The site on this SPOR domain-containing protein from Ligilactobacillus salivarius posed a mixed chemical problem. Its strands displayed aromatic and aliphatic side chains, while adjoining loops presented charges and exposed backbone. A nanobody had to cover the greasy surface without burying polar groups unpartnered. Every structure and binding effect described here was computed, not measured.

Target: MESVYIVQMTFSGVKNYVVGVFENLEDAEKVATDKMSKVTNDYYWVDGIPGTKFLVENAKEKIQVMLTVKKYLVNNK

Starting nanobody: QLQLVESGGGLVQAGGSMRLSCAASRNVTDFSYGWHRQAPGKQRELVAKIFVGFPYEADSVKGRFTISRDNTKNTVYLQMNSLKVEDTAVYYCAANNFRRGHYYWGQGTQVTVSS

A model of the two together, with the target as the first chain:
């Protein structure tokens, strides 16, 4: 069974796009942190729900930018 | 201190629907919220979880149960459709502060599904 990791980026909860598709988690996480670091250097990882890791900005009030890394099974069309 | 109050439980026939509500005493945007259930003689199990608008439903309930959150009411919902006798349990609302690793629990609400 094959799987991939999809990195997505969300702005203000309304704009969402795919950053990339990766074969392993470490590459996905590196790309996610590289992308976030262009926005802020103050962020953290959260295992927010089963199967999805979240990279969120450390905001005092409202999170404006976040990335998700989610595992998908390749065989499911 | 965060307080969670469940409501909406009760008796329902198999195949029916029910909506559980969990009112939180304050709005906390970076918490996850979830529903767990515990049937008699069984371990408490995760049913559904929501974080920053991203939902998760366990495989045993996927397609039948839907978690959602209304930030304006500080309330998390569990819509339960196509209920089965095996869904009978006490349902607990939970919230987790990932920054401090602390869980908050409600008192539970009984859901009973009769055949």
């Amino acid at each position: 069974m094959e799987s991939v990791y999809i990195v997505q980026m969300t702005f203000s909860g309304v704009k969402n796009y795919v950053v990339g598709v990766f074969e392993n988690l470490e590459d996905a996480e590196k790309v996610a942190t590289d992308k976030m670091s262009k926005v802020t250097n103050d962020y953290y990882w959260v295992d927010g729900i089963p199967g999805t890791k979240f990279l969120v900005e450390n905001a005092k009030e409202k999170i404006q930018v976040m990335l998700t890394v989610k595992k998908y099974l390749v065989n499911n069309k | 201190q965060l307080q969670l109050v469940e409501s909406g439980g009760g008796l329902v026939q198999a195949g029916g629907s029910m909506r559980l509500s969990c009112a939180a005493s304050r709005n906390v945007t970076d918490f996850s919220y979830g529903w767990h259930r515990q049937a008699p003689g069984k371990q408490r199990e995760l049913v559904a979880k929501i974080f920053v608008g991203f939902p998760y439903e366990a495989d045993s309930v996927k397609g039948r149960f839907t978690i959602s959150r209304d930030n304006t009411k500080n309330t998390v919902y569990l819509q339960m459709n196509s209920l089965k006798v095996e869904d009978t349990a006490v349902y607990y609302c939970a919230a987790n502060n990932f920054r401090r690793g602390h869980y908050y629990w409600g008192q539970g609400t009984q859901v009973t599904v009769s055949s």

Numbering is sequential along each chain, not by an antibody scheme. The reference, meaning the best design so far, was initially this nanobody.

## Round 1: V28, V52 and F98

Relative to the reference, V28->I, V52->F and F98->T in the binder seemed to leave predicted complex formation unaffected, and were not kept. Position 28 in CDR1 made no lasting contact either way. In CDR2, F52 retained target M66 but traded target F54 for I63. In CDR3, the smaller T98 held target V46 and let go of D47 and G48.

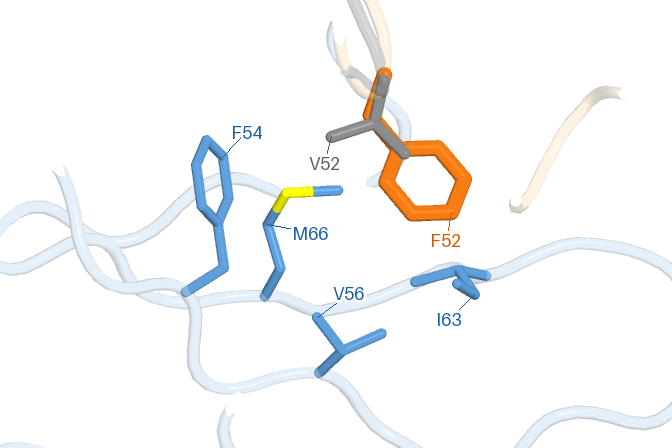
V52->F near target F54, I63 and M66, with the old side chain gray, the new one orange and target residues blue. Here and below, any dashes link polar atoms that lie close in one sampled model; some don't hold up in repeat predictions, and the text doesn't count them.

## Round 2: F98 and R99

F98->Y with R99->H in CDR3 was expected to lower affinity, so the reference stood. Y98 kept only target V46, while H99 hydrogen-bonded to target Y44 instead of N58. Similar losses at 98 had just been tolerated, so the shorter histidine or tyrosine's added hydroxyl may have been responsible.

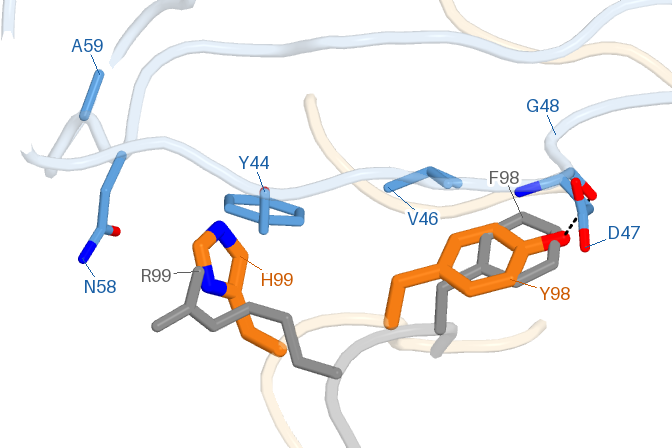
F98->Y and R99->H near target Y44, V46 and N58.

## Round 3: F51 and F98

Honestly, the F51->A, F98->N mutant looked like a large step backward in the predictions. It could not be placed reliably on the target. The F51 ring in CDR2 had covered target V46, G48 and F54, and alanine probably left a hydrophobic gap, though the asparagine may also have contributed.

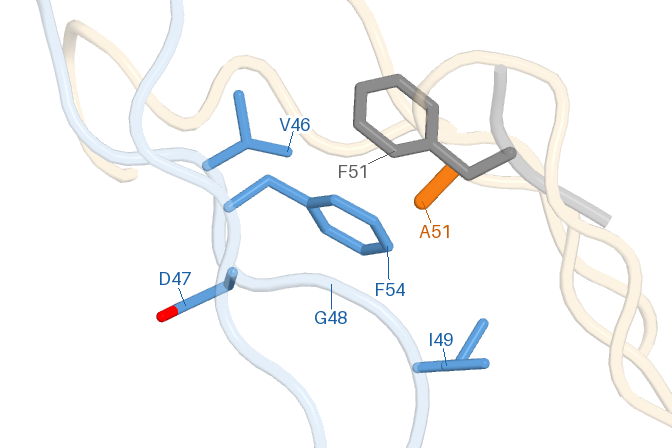
F51->A near target V46, G48 and F54.

## Round 4: V52 and Y56

Against the reference, V52->F with Y56->D in CDR2 seemed to strongly disfavor modelled complex formation. No trustworthy arrangement emerged. Binder Y56 had rested against target I49 and P50, poor partners for a carboxylate. With F52 tolerated in round 1, aspartate was the likelier cause.

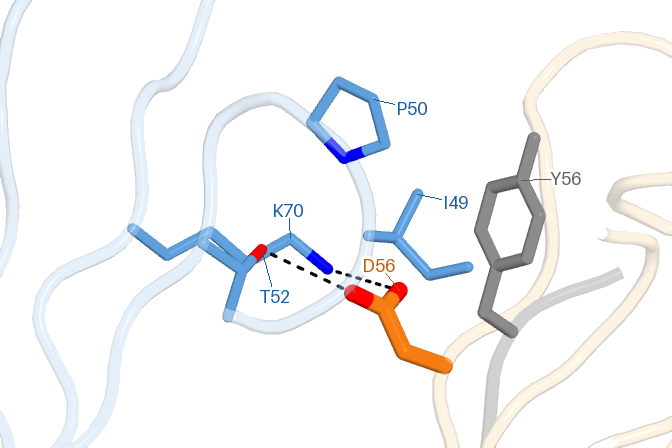
Y56->D near target I49, P50, T52 and K70.

## Round 5: Y56

Y56->V alone in the binder was expected to lower affinity sharply. Again the binding geometry was uncertain. Valine is hydrophobic and uncharged, which suggested that covering target I49 and P50 took the ring's reach and flat face. Tyrosine stayed.

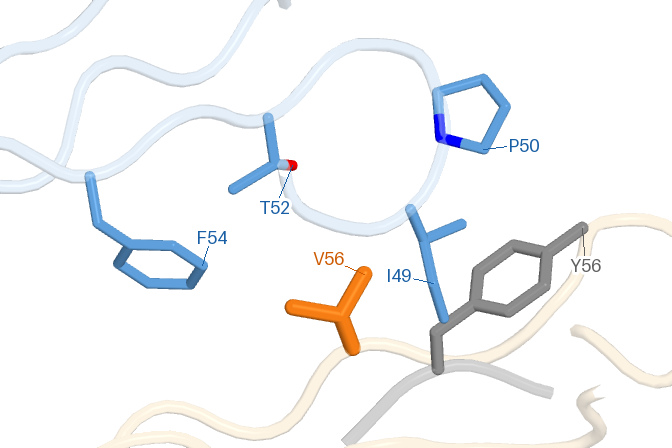
Y56->V near target I49 and P50.

## Round 6: D30 and S32

The CDR1 mutant carrying D30->R and S32->I looked like a predicted improvement and became the reference. D30 had only grazed target Y44, whereas R30 hydrogen-bonded to the backbone of target A59 and K60 and lay against I63. I32 settled onto target G48, which serine had scarcely reached. Arginine offers carbonyls the donors that aspartate lacks, and glycine leaves room for a bulky neighbor, so either change could have helped.

Elsewhere, binder R26 gained a salt bridge to target E61 and binder K49 a hydrogen bond to the target G48 backbone, while some packing on target P50 and M66 was lost.

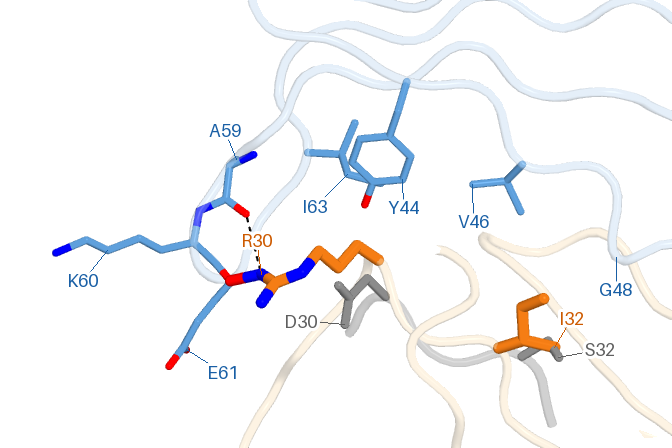
D30->R and S32->I near target G48, A59, K60 and I63.

## Round 7: T29

Relative to the new reference, T29->D in CDR1 seemed to strongly favor predicted complex formation, and was carried forward. Both residues paired backbone to backbone with target E61 and hydrogen-bonded to the I63 backbone. Aspartate gave up another bond to E61 but extended its packing from target K62 to E61 and I63, and binder F54 regained target M66. A negative charge beside target K62 plausibly helped, although no salt bridge appeared at this stage.

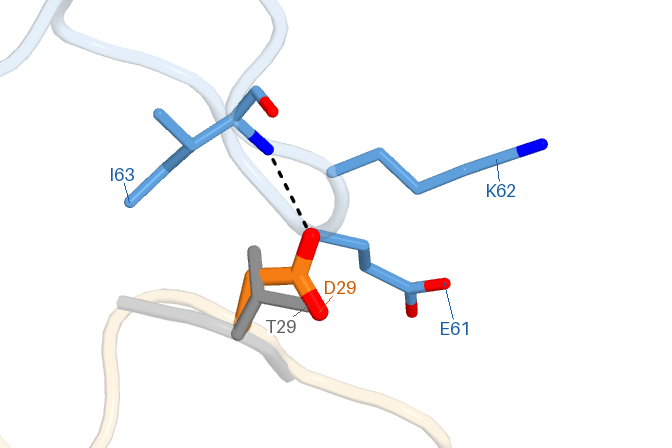
T29->D near target E61, K62 and I63.

## Round 8: K49 and Y56

K49->L with Y56->L in CDR2 was expected to cut affinity severely. The variant had no dependable placement. In the reference, K49 had bonded to the target G48 backbone and leaned on I49, while Y56 covered target P50. Leucine has neither a side-chain donor nor a ring, and either absence might have mattered.

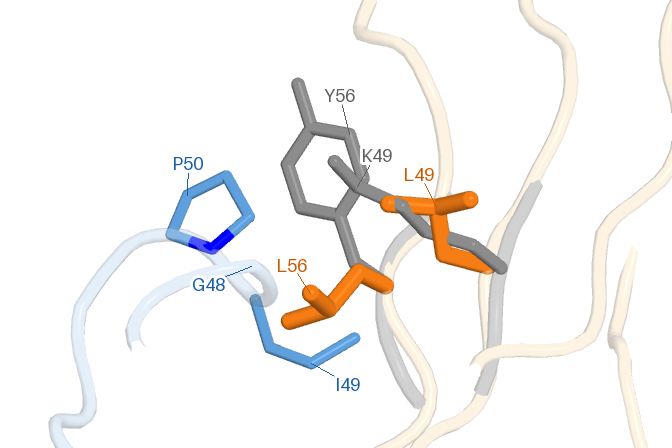
K49->L and Y56->L, laid onto the reference's pose, near target G48, I49 and P50.

## Round 9: R30, F51 and F98

Frankly, the R30->Q, F51->V, F98->L mutant looked like a major computed setback. Q30 hydrogen-bonded to target Y44 and A59, which arginine by then only brushed. However, V51 lost target V46 and V56 while gaining G48, and L98 exchanged target D47 and G48 for Y44. Binder R26 also lost its salt bridge. Thinner aromatic cover probably outweighed the new bonds.

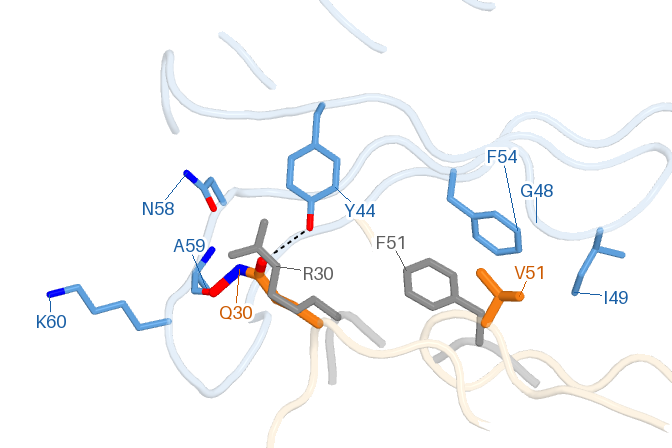
R30->Q and F51->V near target Y44, I49, F54 and A59.

## Round 10: I32, F51 and F98

Compared with the reference, I32->P, F51->M and F98->I seemed to heavily disfavor predicted complex formation. No convincing complex was available to inspect. Proline may have distorted CDR1 beside target G48, and flexible methionine may have poorly replaced a ring spanning target V46, I49, F54 and V56, but the three effects could not be separated.

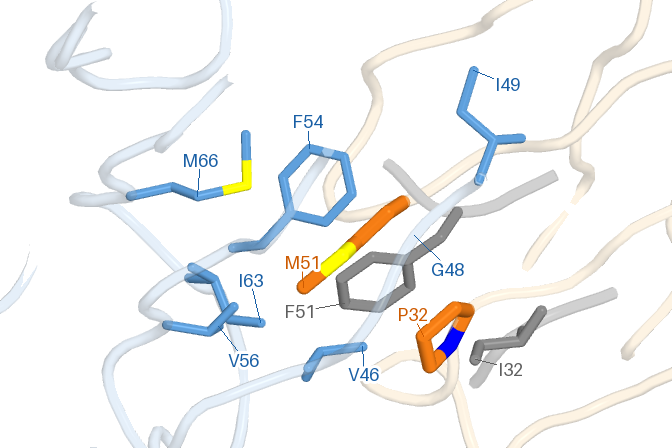
F51->M and I32->P near target V46, G48, I49, F54 and V56.

## Round 11: F54, F98 and H102

F54->Y, F98->T and H102->E in the binder were expected to raise affinity, and all entered the reference. Y54 in CDR2 preserved the packing on target F54, M66 and T68. T98 gave up target D47 and G48, kept V46 and hydrogen-bonded to Y44, a natural partner for its hydroxyl. Position 102 in CDR3 had no persistent contact before or after, and binder R26 lost its salt bridge. The new hydrogen bond was a plausible contributor, but was never tested alone.

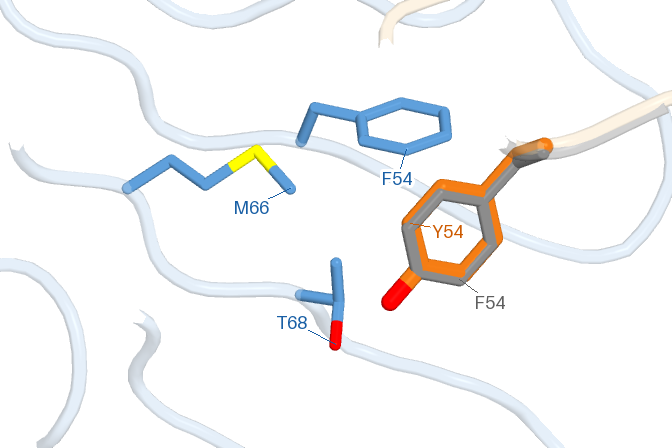
Binder F54->Y near target F54, M66 and T68.

## Round 12: R99

The R99->K mutant looked like a wash in predicted binding, so arginine stayed. Both side chains lay along target Y44 and N58, and lysine added a hydrogen bond to N58. Apparently either long, cationic residue suited this CDR3 position.

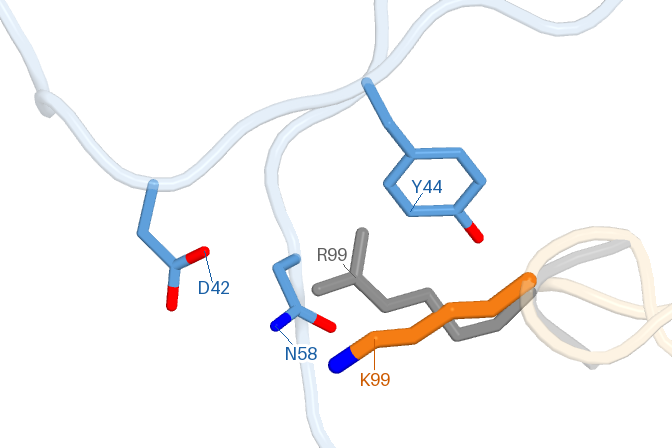
R99->K near target D42, Y44 and N58.

## Round 13: V52 and Y56

On this later reference, V52->F with Y56->D seemed to strongly disfavor computed complex formation. The binder shifted: F52 left target F54 for a patch including T10, S12 and Q64, while D56 left target P50, bonding to T52 and forming a salt bridge with K70. Meanwhile binder D29 lost its backbone pairing with target E61, binder I32 lost target G48, and binder F51 lost target V46. The new contacts apparently could not repay those losses.

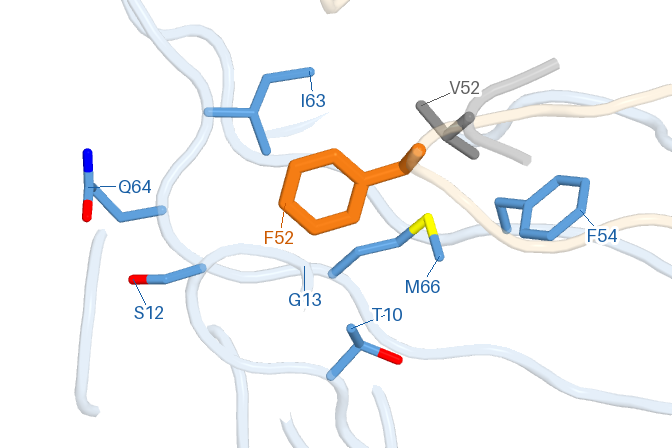
V52->F near target T10, S12, F54, Q64 and M66.

## Round 14: Y54

Y54->F in the binder was expected to leave affinity intact, and tyrosine was retained. The ring still met target F54 and T68, though no longer M66, and binder R26 recovered its salt bridge to target E61. The hydroxyl therefore seemed dispensable, pointing to T98, E102 or both for the gain in round 11.

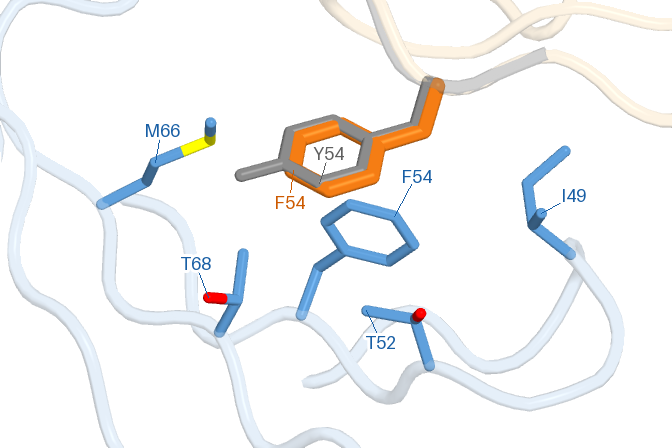
Binder Y54->F near target F54, M66 and T68.

## Round 15: K49

Honestly, the K49->Y mutant looked like a big step backward in modelled binding. Tyrosine kept the hydrogen bond to the target G48 backbone and the packing on I49, and also pressed onto G48, which binder I32 no longer touched. Crowding or the lost charge may have mattered, but the contacts hardly explained so large a drop.

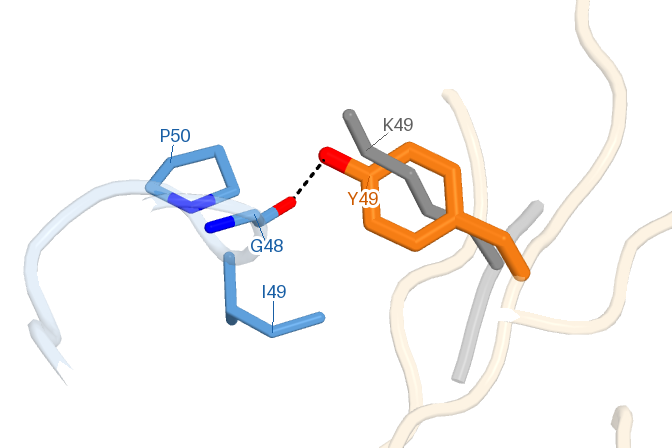
K49->Y near target G48, I49 and P50.

## Round 16: I32

Relative to the reference, I32->A seemed to disfavor predicted complex formation. Alanine fell short of target G48, and new packing of binder Y56 on target I49 did not compensate. This suggested that isoleucine's bulk was useful in its own right.

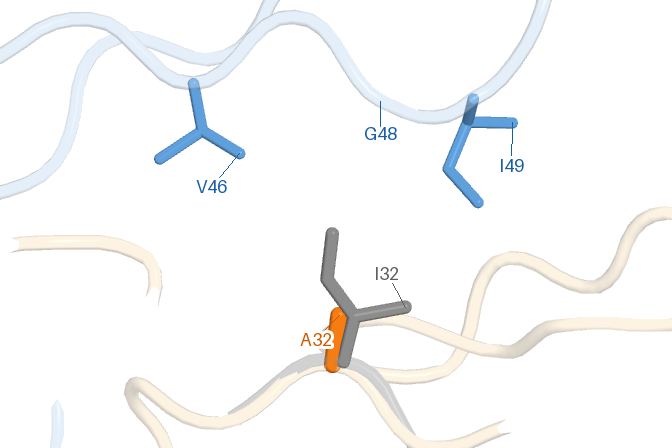
I32->A near target V46, G48 and I49.

## The resulting design

The best design was that of round 11, carrying T29->D, D30->R, S32->I, F54->Y, F98->T and H102->E. It was predicted to bind far better than the start, through a confidently modelled interface.

Final nanobody: QLQLVESGGGLVQAGGSMRLSCAASRNVDRFIYGWHRQAPGKQRELVAKIFVGYPYEADSVKGRFTISRDNTKNTVYLQMNSLKVEDTAVYYCAANNTRRGEYYWGQGTQVTVSS

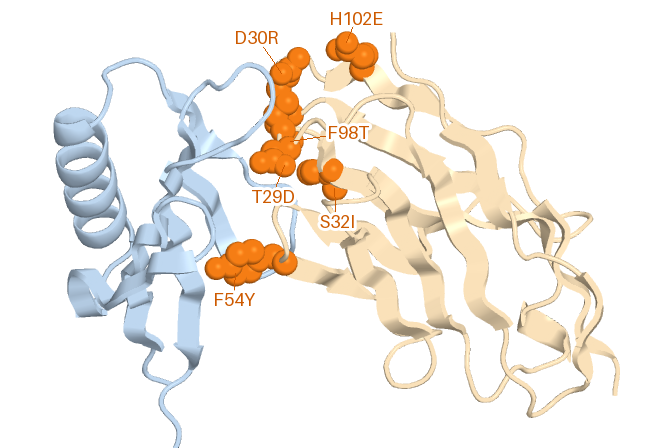
The final complex, with the target pale blue, the binder pale orange and side chains that differ from the start as orange spheres.

The predictions favored an aromatic CDR2 over the hydrophobic surface: binder F51 across target V46, I49, F54 and V56, either phenylalanine or tyrosine at 54, and Y56 against target P50. Around target G48 they preferred lysine at binder position 49 and a bulky aliphatic residue at 32. The charged target loop was best met by binder D29, which finally formed a salt bridge with target K62, and by binder R30, bonded to the loop's backbone. Near target Y44, threonine suited binder position 98 and a long cation suited 99.

They argued against replacing binder Y56, shrinking I32 or putting tyrosine at 49. Replacing F51 also looked costly, although it was only ever changed alongside other residues.